The starting design is an antibody Fv that sits across a loop and the adjoining helix of its target, a ribosomal protein L23/L25 N-terminal domain-containing protein.

Target sequence: MKKIEDNNTLLFIVDVKANKHQIKQAVKKLYDTDVAKVNTFIQPNGEKKAYVRLAPDYDALDVANEIGVI

Starting design: VH: QVQLQQPGAELVKPGASVKVSCKASGYTSTRALFYWVKQRPGQGLEWIGRINPKYGRTNYNQKFKGKATLTVDKSSSTAYMQLSSLTSEDSAVYYCAISLRKPGKREEYWGQGTSVTVSS VL: DIVMTQSQKFMSTSVGDRVSVTCKASQNIDKKLAWYQQKPGQSPKALIYSAKNRFSGVPDRFTGSGSGTDFTLTISNVQSEDLAEYFCQQRYSLPLTFGAGTKLELK

Computed backbone of the complex, before any changes:
């Protein structure tokens, strides 16, 4: 599940075992996109959300369109 | 060769508005962002904001919200920056730039600048 | 806003020398740092992105280094055409911010 948030940020549901570095590297590899910051939290249902803020050189809308979310 | 054309100079009166153009040629449009920079003599460089020409989506430096409005005309590949309610503080050289992302490669091109002079 | 500090406003050098321009960020910006060159009467030219990577067409005598808060642009074998002002810019968070610049002059 992917969503564009304010502030150039994409929302992912990720493996609960994934750390911030792994998420950052996965986004870079899969979407050819540089990441500025990752914030994660585990929801009550046990799923891990990752808020991935892209570097300002990238627009989250470009990435979302390429993924097919929009 | 990517090139950005800006008008060389604009002379405007206090309180008026000015719209600065930035016509781009020669770029491919996979991932591109236009952005604008202000430079006053002796004051260095200030980032004003950016616009994605594909969607018209903007991000502004909060300092320039209400002062600058960024738009794009996709059919002519031209970005615009409108400065409103001009004061002497707005007298500066304004640059447009385009940032391009290609696989394994980054390119960035700058216009030659537009000198905006606000005079009473 | 992230403040970028270039502590030296002017630096004197000679053709053939090695010179280093420094830049300090007010917070950790990872490697999200660019360097620009601006010659008198010209627009800025992008030199370095992501702290160490040269843009296309930039001579390899320009090298960038650093991460976190402390960054350096090194110019080896300085040429007369390298006389310019050099700016760092953070690309970690909006608004993008520049250092105040360092002017490189001949002795």
């Amino acid at each position: 599940m992917k969503k564009i948030e304010d502030n150039n940020t994409l929302l992912f549901i990720v493996d609960v075992k994934a750390n911030k570095h792994q998420i950052k590297q996965a986004v870079k590899k899969l979407y050819d996109t540089d990441v500025a910051k990752v914030n994660t939290f585990i929801q009550p249902n046990g799923e891990k959300k990752a808020y991935v803020r892209l570097a300002p050189d990238y627009d989250a809308l470009d990435v979302a369109n390429e993924i097919g979310v929009i | 060769q990517v090139q950005l054309q800006q008008p060389g100079a604009e002379l405007v009166k206090p309180g008026a508005s000015v719209k600065v153009s930035c016509k781009a040629s020669g770029y491919t449009s996979t991932r591109a962002l236009f952005y604008w920079v202000k430079q006053r003599p002796g004051q260095g460089l200030e980032w004003i904001g950016r616009i994605n020409p594909k969607y018209g989506r903007t991000n502004y430096n909060q300092k320039f919200k209400g002062k600058a409005t960024l738009t794009v005309d996709k059919s002519s590949s031209t970005a615009y920056m409108q400065l409103s309610s001009l004061t002497s503080e707005d007298s500066a050289v304004y640059y447009c730039a385009i940032s391009l992302r290609k696989p394994g490669k980054r390119e960035e091109y700058w216009g030659q600048g537009t000198s905006v002079t606000v005079s009473s | 806003d992230i403040v970028m500090t270039q502590s030296q406003k002017f630096m004197s050098t000679s053709v053939g020398d090695r010179v280093s321009v420094t830049c300090k960020a007010s917070q950790n910006i990872d490697k999200k740092l660019a360097w620009y060159q601006q010659k008198p009467g010209q627009s800025p030219k992008a030199l370095i992105y992501s702290a160490k990577n040269r843009f296309s067409g930039v001579p390899d005598r320009f090298t960038g280094s650093g991460s976190g808060t402390d960054f350096t642009l090194t110019i080896s074998n300085v040429q007369s055409e390298d006389l310019a002002e050099y700016f760092c810019q953070q690309r970690y968070s909006l608004p993008l911010t520049f250092g105040a610049g360092t002017k490189l002059e001949l002795k």

All structures and effects on binding described here are computed, not measured. Numbering runs sequentially along each chain. Antibody residues are marked heavy or light, and unmarked residues belong to the target.

The site is acidic, and the antibody meets it with basic side chains. Heavy Arg31, Lys54 and Arg57 form salt bridges with the target's Glu66, Asp62 and Asp59, respectively. Heavy Arg106 and light Arg91 share Asp57, while light Lys32 pairs with Asp34. Leucines from both chains rest on the target loop from Pro56 to Tyr58. This design is the current lead until a mutant surpasses it.

The first mutant combines heavy R50I with light L94F. Heavy Arg50 hydrogen-bonds to the target's Asn8 and the backbone of Pro56 and Tyr58, and light Leu94 rests on Pro56. The mutant is predicted to bind far more weakly. It has no reliable pose, perhaps because isoleucine cannot supply those hydrogen bonds.

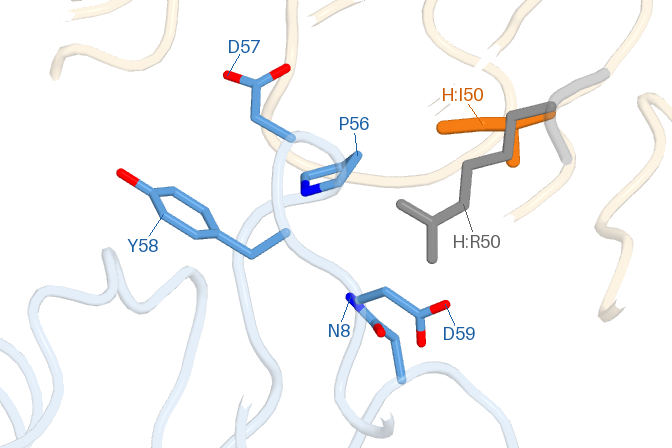
Heavy R50I is laid onto the earlier pose near target Asn8, Pro56 and Tyr58, with the old side chain gray, the new one orange and the target blue. Only one of the repeated predictions is pictured each time, with dashes for its possible hydrogen bonds; the description keeps to bonds found in a majority of the models.

Heavy L33V and K54E alter a leucine lying against the target's Asp57 and Tyr58 and a lysine paired with Asp62. The result is far less likely to bind, by the model, and its placement is uncertain. Glutamate may repel Asp62, and the shorter valine may leave a gap.

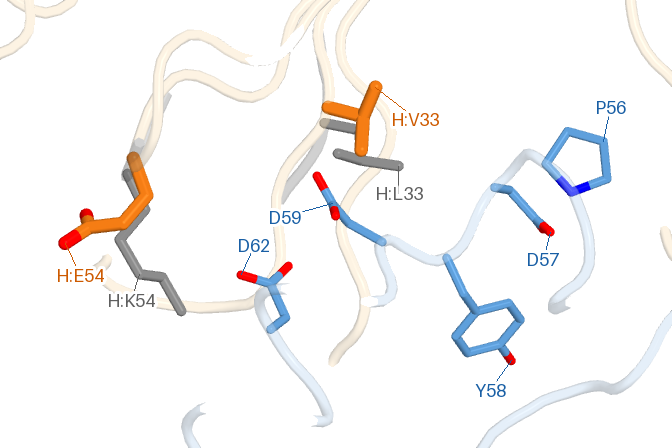
Heavy L33V and K54E are shown with target Asp57, Tyr58 and Asp62.

Heavy R50I is next paired with heavy R101K, replacing the arginine bonded to the target loop and another that leans on Tyr58. This mutant is expected to be a much weaker binder. Again no dependable pose emerges, which casts suspicion on the shared R50I.

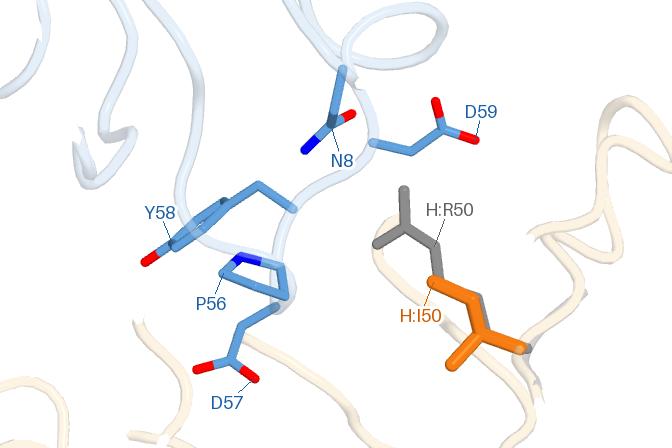
Heavy R50I is laid onto the earlier pose beside target Pro56, Tyr58 and Asp59.

Heavy L33R and R57P replace the leucine on the target's Asp57 and Tyr58 and the arginine touching Asp59 and Leu61. The pair is predicted to be harmful. With the pose unresolved, crowding by arginine and a loop distorted by proline are only guesses.

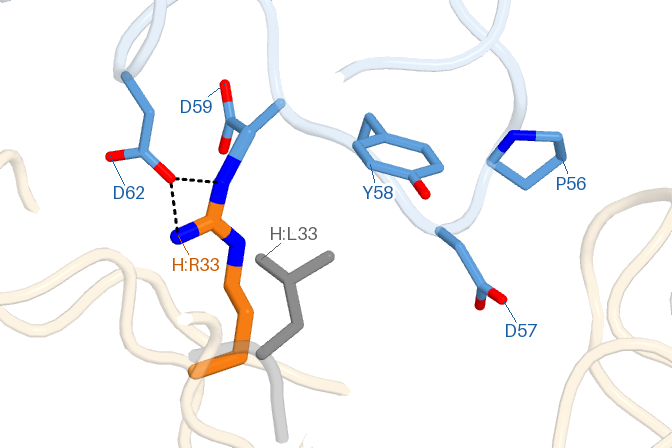
Heavy L33R is shown with target Asp57, Tyr58 and Asp59.

In the mutant with heavy R101H and light S93E, the old arginine lies against the target's Tyr58 and the serine only grazes Arg53 and Pro56. It is superior by the score and becomes the current lead. Heavy His101 touches both Asp32 and Tyr58, and heavy Tyr55 gains a hydrogen bond to the Leu61 backbone. Light Glu93 stays marginal, so a better-fitting side chain at heavy 101 is a plausible, unproven explanation.

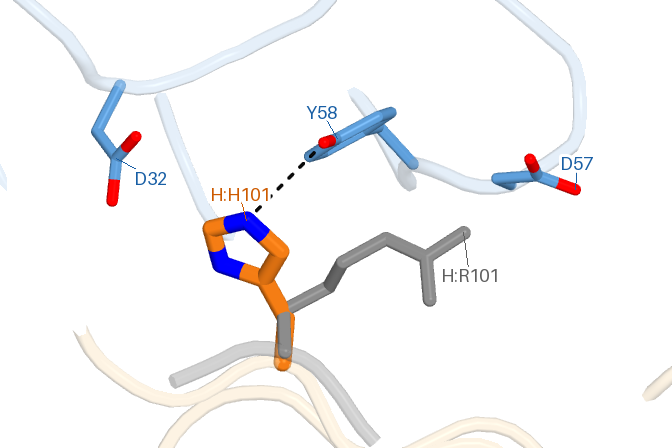
Heavy R101H is shown with target Asp32, Asp57 and Tyr58.

Heavy R31H and R50K change two arginines. The first binds the target's Glu66, Asp62 and the backbone of Tyr31 and Asp32, and the second binds the backbone of Pro56 and Tyr58. The mutant is predicted to bind more weakly. Histidine still hydrogen-bonds to Glu66 but loses the salt bridge and backbone bonds, while lysine holds only Pro56. Arginine's ability to donate several hydrogen bonds at once probably matters here.

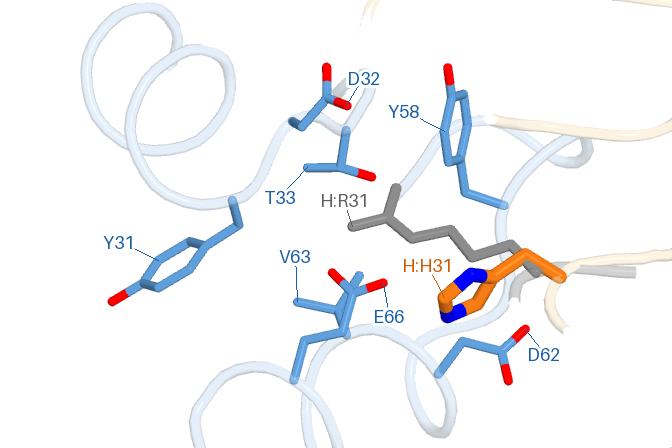
Heavy R31H is shown with target Tyr31, Asp32, Asp62 and Glu66.

Heavy R31A and Y55R replace the arginine bridging to the target's Glu66 and a tyrosine that covers Leu61 and Asp62. By the model, this mutant is less likely to bind. No trustworthy pose is found, so an extra arginine apparently cannot make up for the side chains removed.

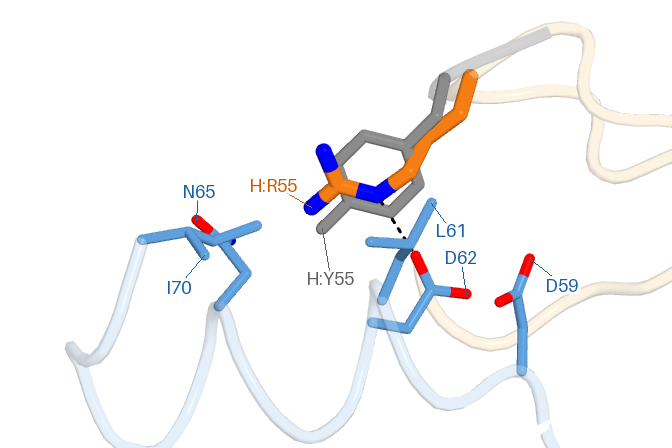
Heavy Y55R is shown with target Leu61, Asp62 and Asn65.

Heavy Y35K and Y55L exchange a tyrosine that brushes the target's Pro56 and Asp57 and the one covering Leu61 and Asp62. The mutant is inferior by the score. The lysine finds no steady partner, and the leucine touches only Leu61, without the backbone hydrogen bond. Lost coverage of the helix may contribute, as may light Lys32 now lying near the like-charged target Lys24.

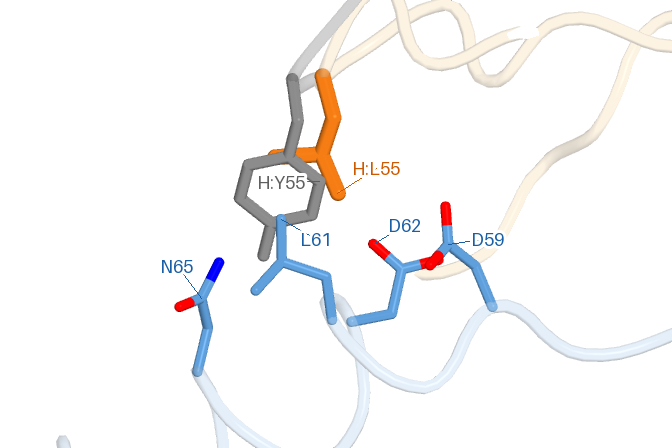
Heavy Y55L is shown with target Leu61 and Asp62.

Heavy R31T and H101M act on the arginine bound to the target's Glu66 and the histidine on Asp32 and Tyr58. A weaker binder is expected. Threonine reaches only Asp62 and methionine only Tyr58. Heavy Tyr55 picks up Asn65, but that seems not to offset losing the arginine's network.

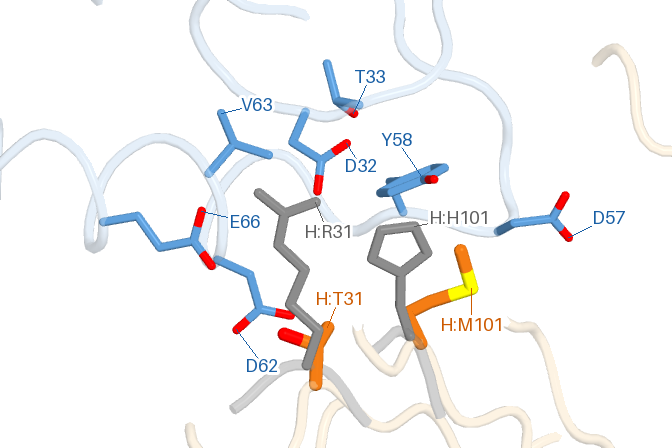
Heavy R31T and H101M are shown with target Asp32, Tyr58, Asp62 and Glu66.

Heavy H101N joins light K32L, which replaces a lysine that pairs with the target's Asp34 and touches Ala55. The mutant is predicted to bind more tightly and takes over as the current lead. The asparagine keeps Tyr58 and hydrogen-bonds to the Asp57 backbone. The leucine lies across Asp34, Ala36 and Ala55, while heavy Arg106 takes up the Asp34 salt bridge. A nonpolar side chain likely suits the two alanines.

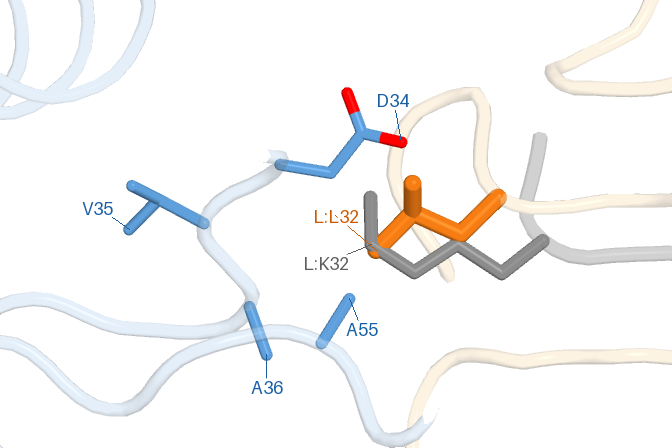
Light K32L is shown with target Asp34, Ala36 and Ala55.

Heavy R106M alone removes salt bridges to the target's Asp34 and Asp57 and a hydrogen bond to Tyr58. It is predicted to be harmless but no help, and is not kept. Methionine retains only the packing against Asp57. Those polar contacts may gain little over contact with water.

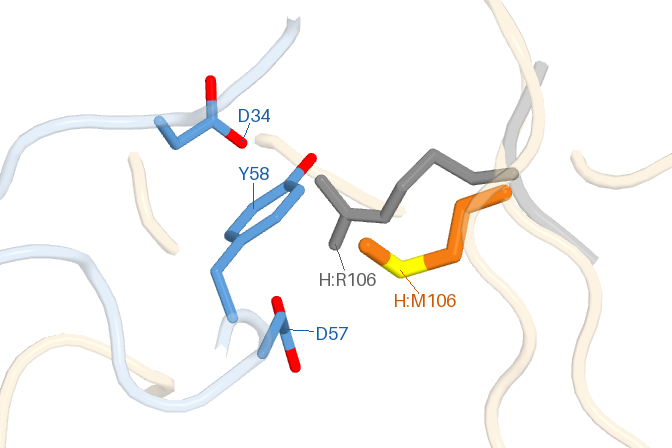
Heavy R106M is shown with target Asp34, Asp57 and Tyr58.

Heavy K102L and light E93S change residues that skim the target, at Asp32 and at Arg53 and Pro56, respectively. Predicted binding is about the same, and the current lead stands. Both new residues remain peripheral, suggesting that light S93E contributed little earlier.

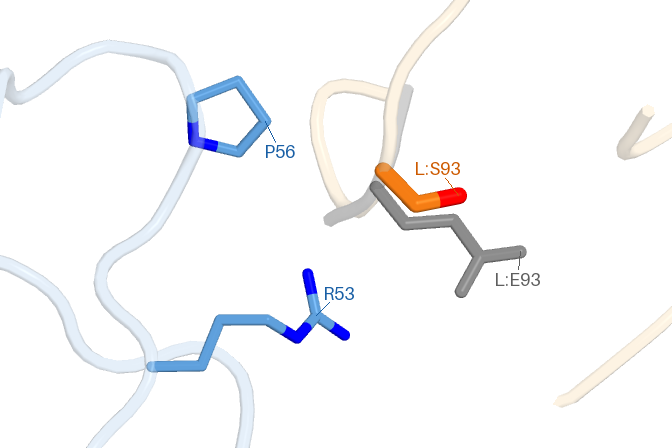
Light E93S is shown with target Arg53 and Pro56.

Light K31N and L32N replace a lysine with no steady contact and the leucine on the target's Asp34, Ala36 and Ala55. Together they are predicted to be harmful. Light Asn31 makes no lasting contact either, and light Asn32 just grazes Ala55, so lost nonpolar packing is the likely cause.

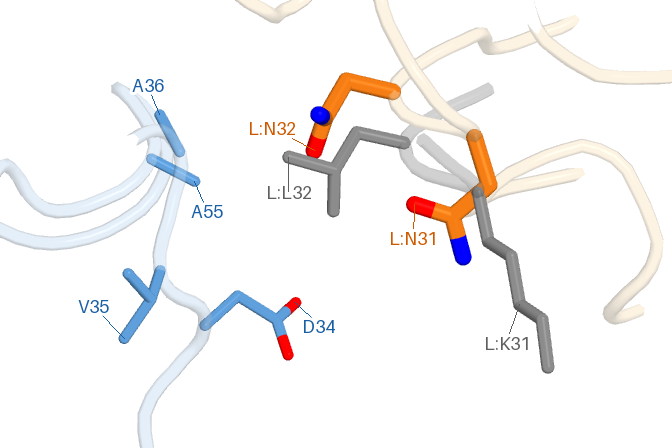
Light K31N and L32N are shown with target Asp34, Ala36 and Ala55.

Heavy A32P and N101H change an alanine with no regular partner and the asparagine on the target's Asp57 and Tyr58. The mutant is level by the score and is set aside. Proline stays off the target, and histidine keeps Tyr58 without the backbone bond. That bond appears dispensable, hinting that light K32L drove the earlier gain.

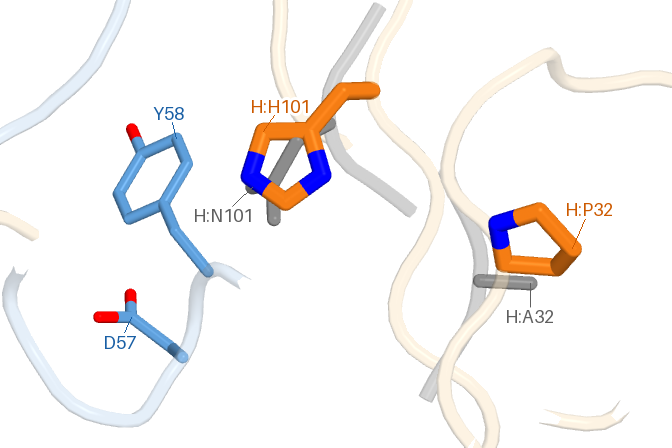
Heavy A32P and N101H are shown with target Asp57 and Tyr58.

Light L94F returns on its own, enlarging the leucine on the target's Pro56. This mutant is expected to be a stronger binder and becomes the current lead. The ring spans Pro56 and Asn8, and heavy Arg50 gains a bond to the Tyr58 backbone and a salt bridge with Asp59. Broader packing probably helps, which further implicates heavy R50I in the first mutant's result.

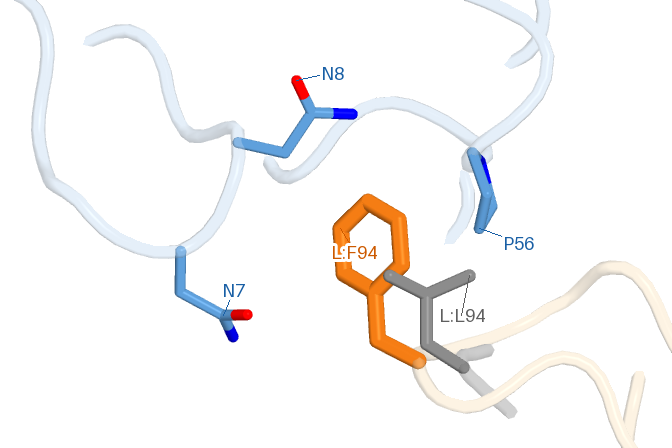
Light L94F is shown with target Asn7, Asn8 and Pro56.

Heavy R50G and N52L replace the arginine holding the target's loop backbone and Asp59, and an asparagine hydrogen-bonded to Asp59 and Asp62. The mutant is far inferior by the score. Glycine loses contact and leucine merely rests on Asp59, likely leaving these acidic groups short of polar partners despite new contacts at Asp32 and Asp34.

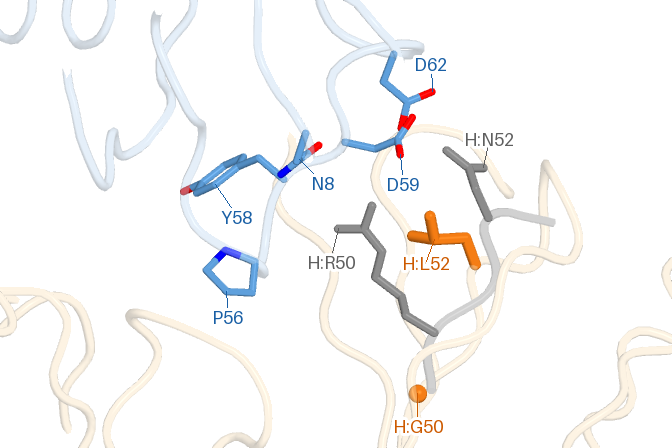
Heavy R50G and N52L are shown with target Pro56, Tyr58, Asp59 and Asp62.

Heavy R57T and S99L change an arginine touching the target's Asp59 and Leu61 and a serine with no steady contact. The mutant is more likely to bind, by the model, and is adopted. Threonine keeps Leu61, and leucine now reaches Asp57. The added packing may help, while heavy Arg50's own pairing with Asp59 may make the lost salt bridge expendable.

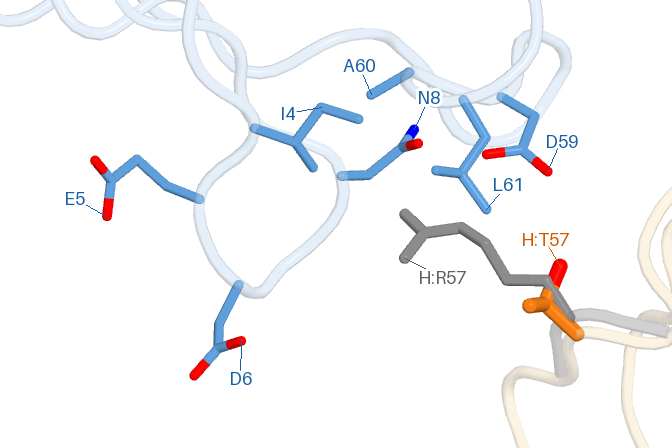
Heavy R57T is shown with target Asp59 and Leu61.

This mutant is the best design overall, predicted to bind far more tightly than the start and with a confidently modelled interface. It carries heavy R57T, S99L and R101N, and light K32L, S93E and L94F.

Final design: VH: QVQLQQPGAELVKPGASVKVSCKASGYTSTRALFYWVKQRPGQGLEWIGRINPKYGTTNYNQKFKGKATLTVDKSSSTAYMQLSSLTSEDSAVYYCAILLNKPGKREEYWGQGTSVTVSS VL: DIVMTQSQKFMSTSVGDRVSVTCKASQNIDKLLAWYQQKPGQSPKALIYSAKNRFSGVPDRFTGSGSGTDFTLTISNVQSEDLAEYFCQQRYEFPLTFGAGTKLELK

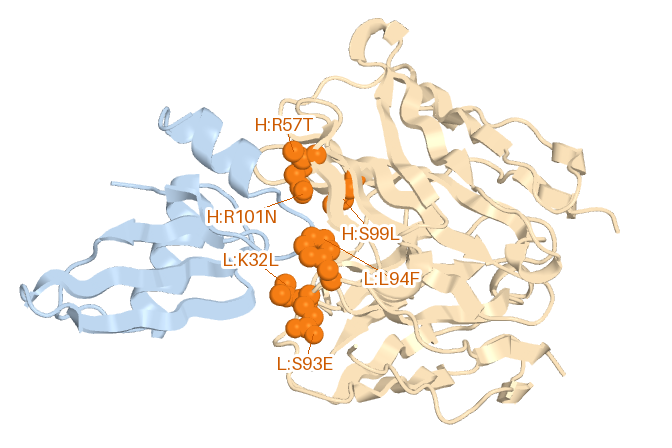
The final complex shows the target in pale blue, the antibody in pale orange and side chains that differ from the start as orange spheres.

For this target, the predictions favor a polar core with well-fitted packing around it. They support arginine at heavy 31, for the target's Glu66 and nearby backbone, and at heavy 50, for the loop backbone and Asp59. Heavy Asn52, Lys54 and Tyr55 around Asp62, and heavy Leu33 on Asp57 and Tyr58, also appear worth keeping, though all of these positions were changed only in pairs. Light Arg91 holds Asp57 but is untested.

The favored packing comes from leucine at light 32 over the target's alanines, phenylalanine at light 94 over Pro56 and Asn8, and possibly leucine at heavy 99. Heavy 101 accepts asparagine or histidine against Tyr58. Positive charge is not needed everywhere, since heavy 57, heavy 106 and light 32 all do without it. The predictions argue against shortening the two key arginines, placing an acid opposite Asp62, or putting a small polar residue over Ala36 and Ala55.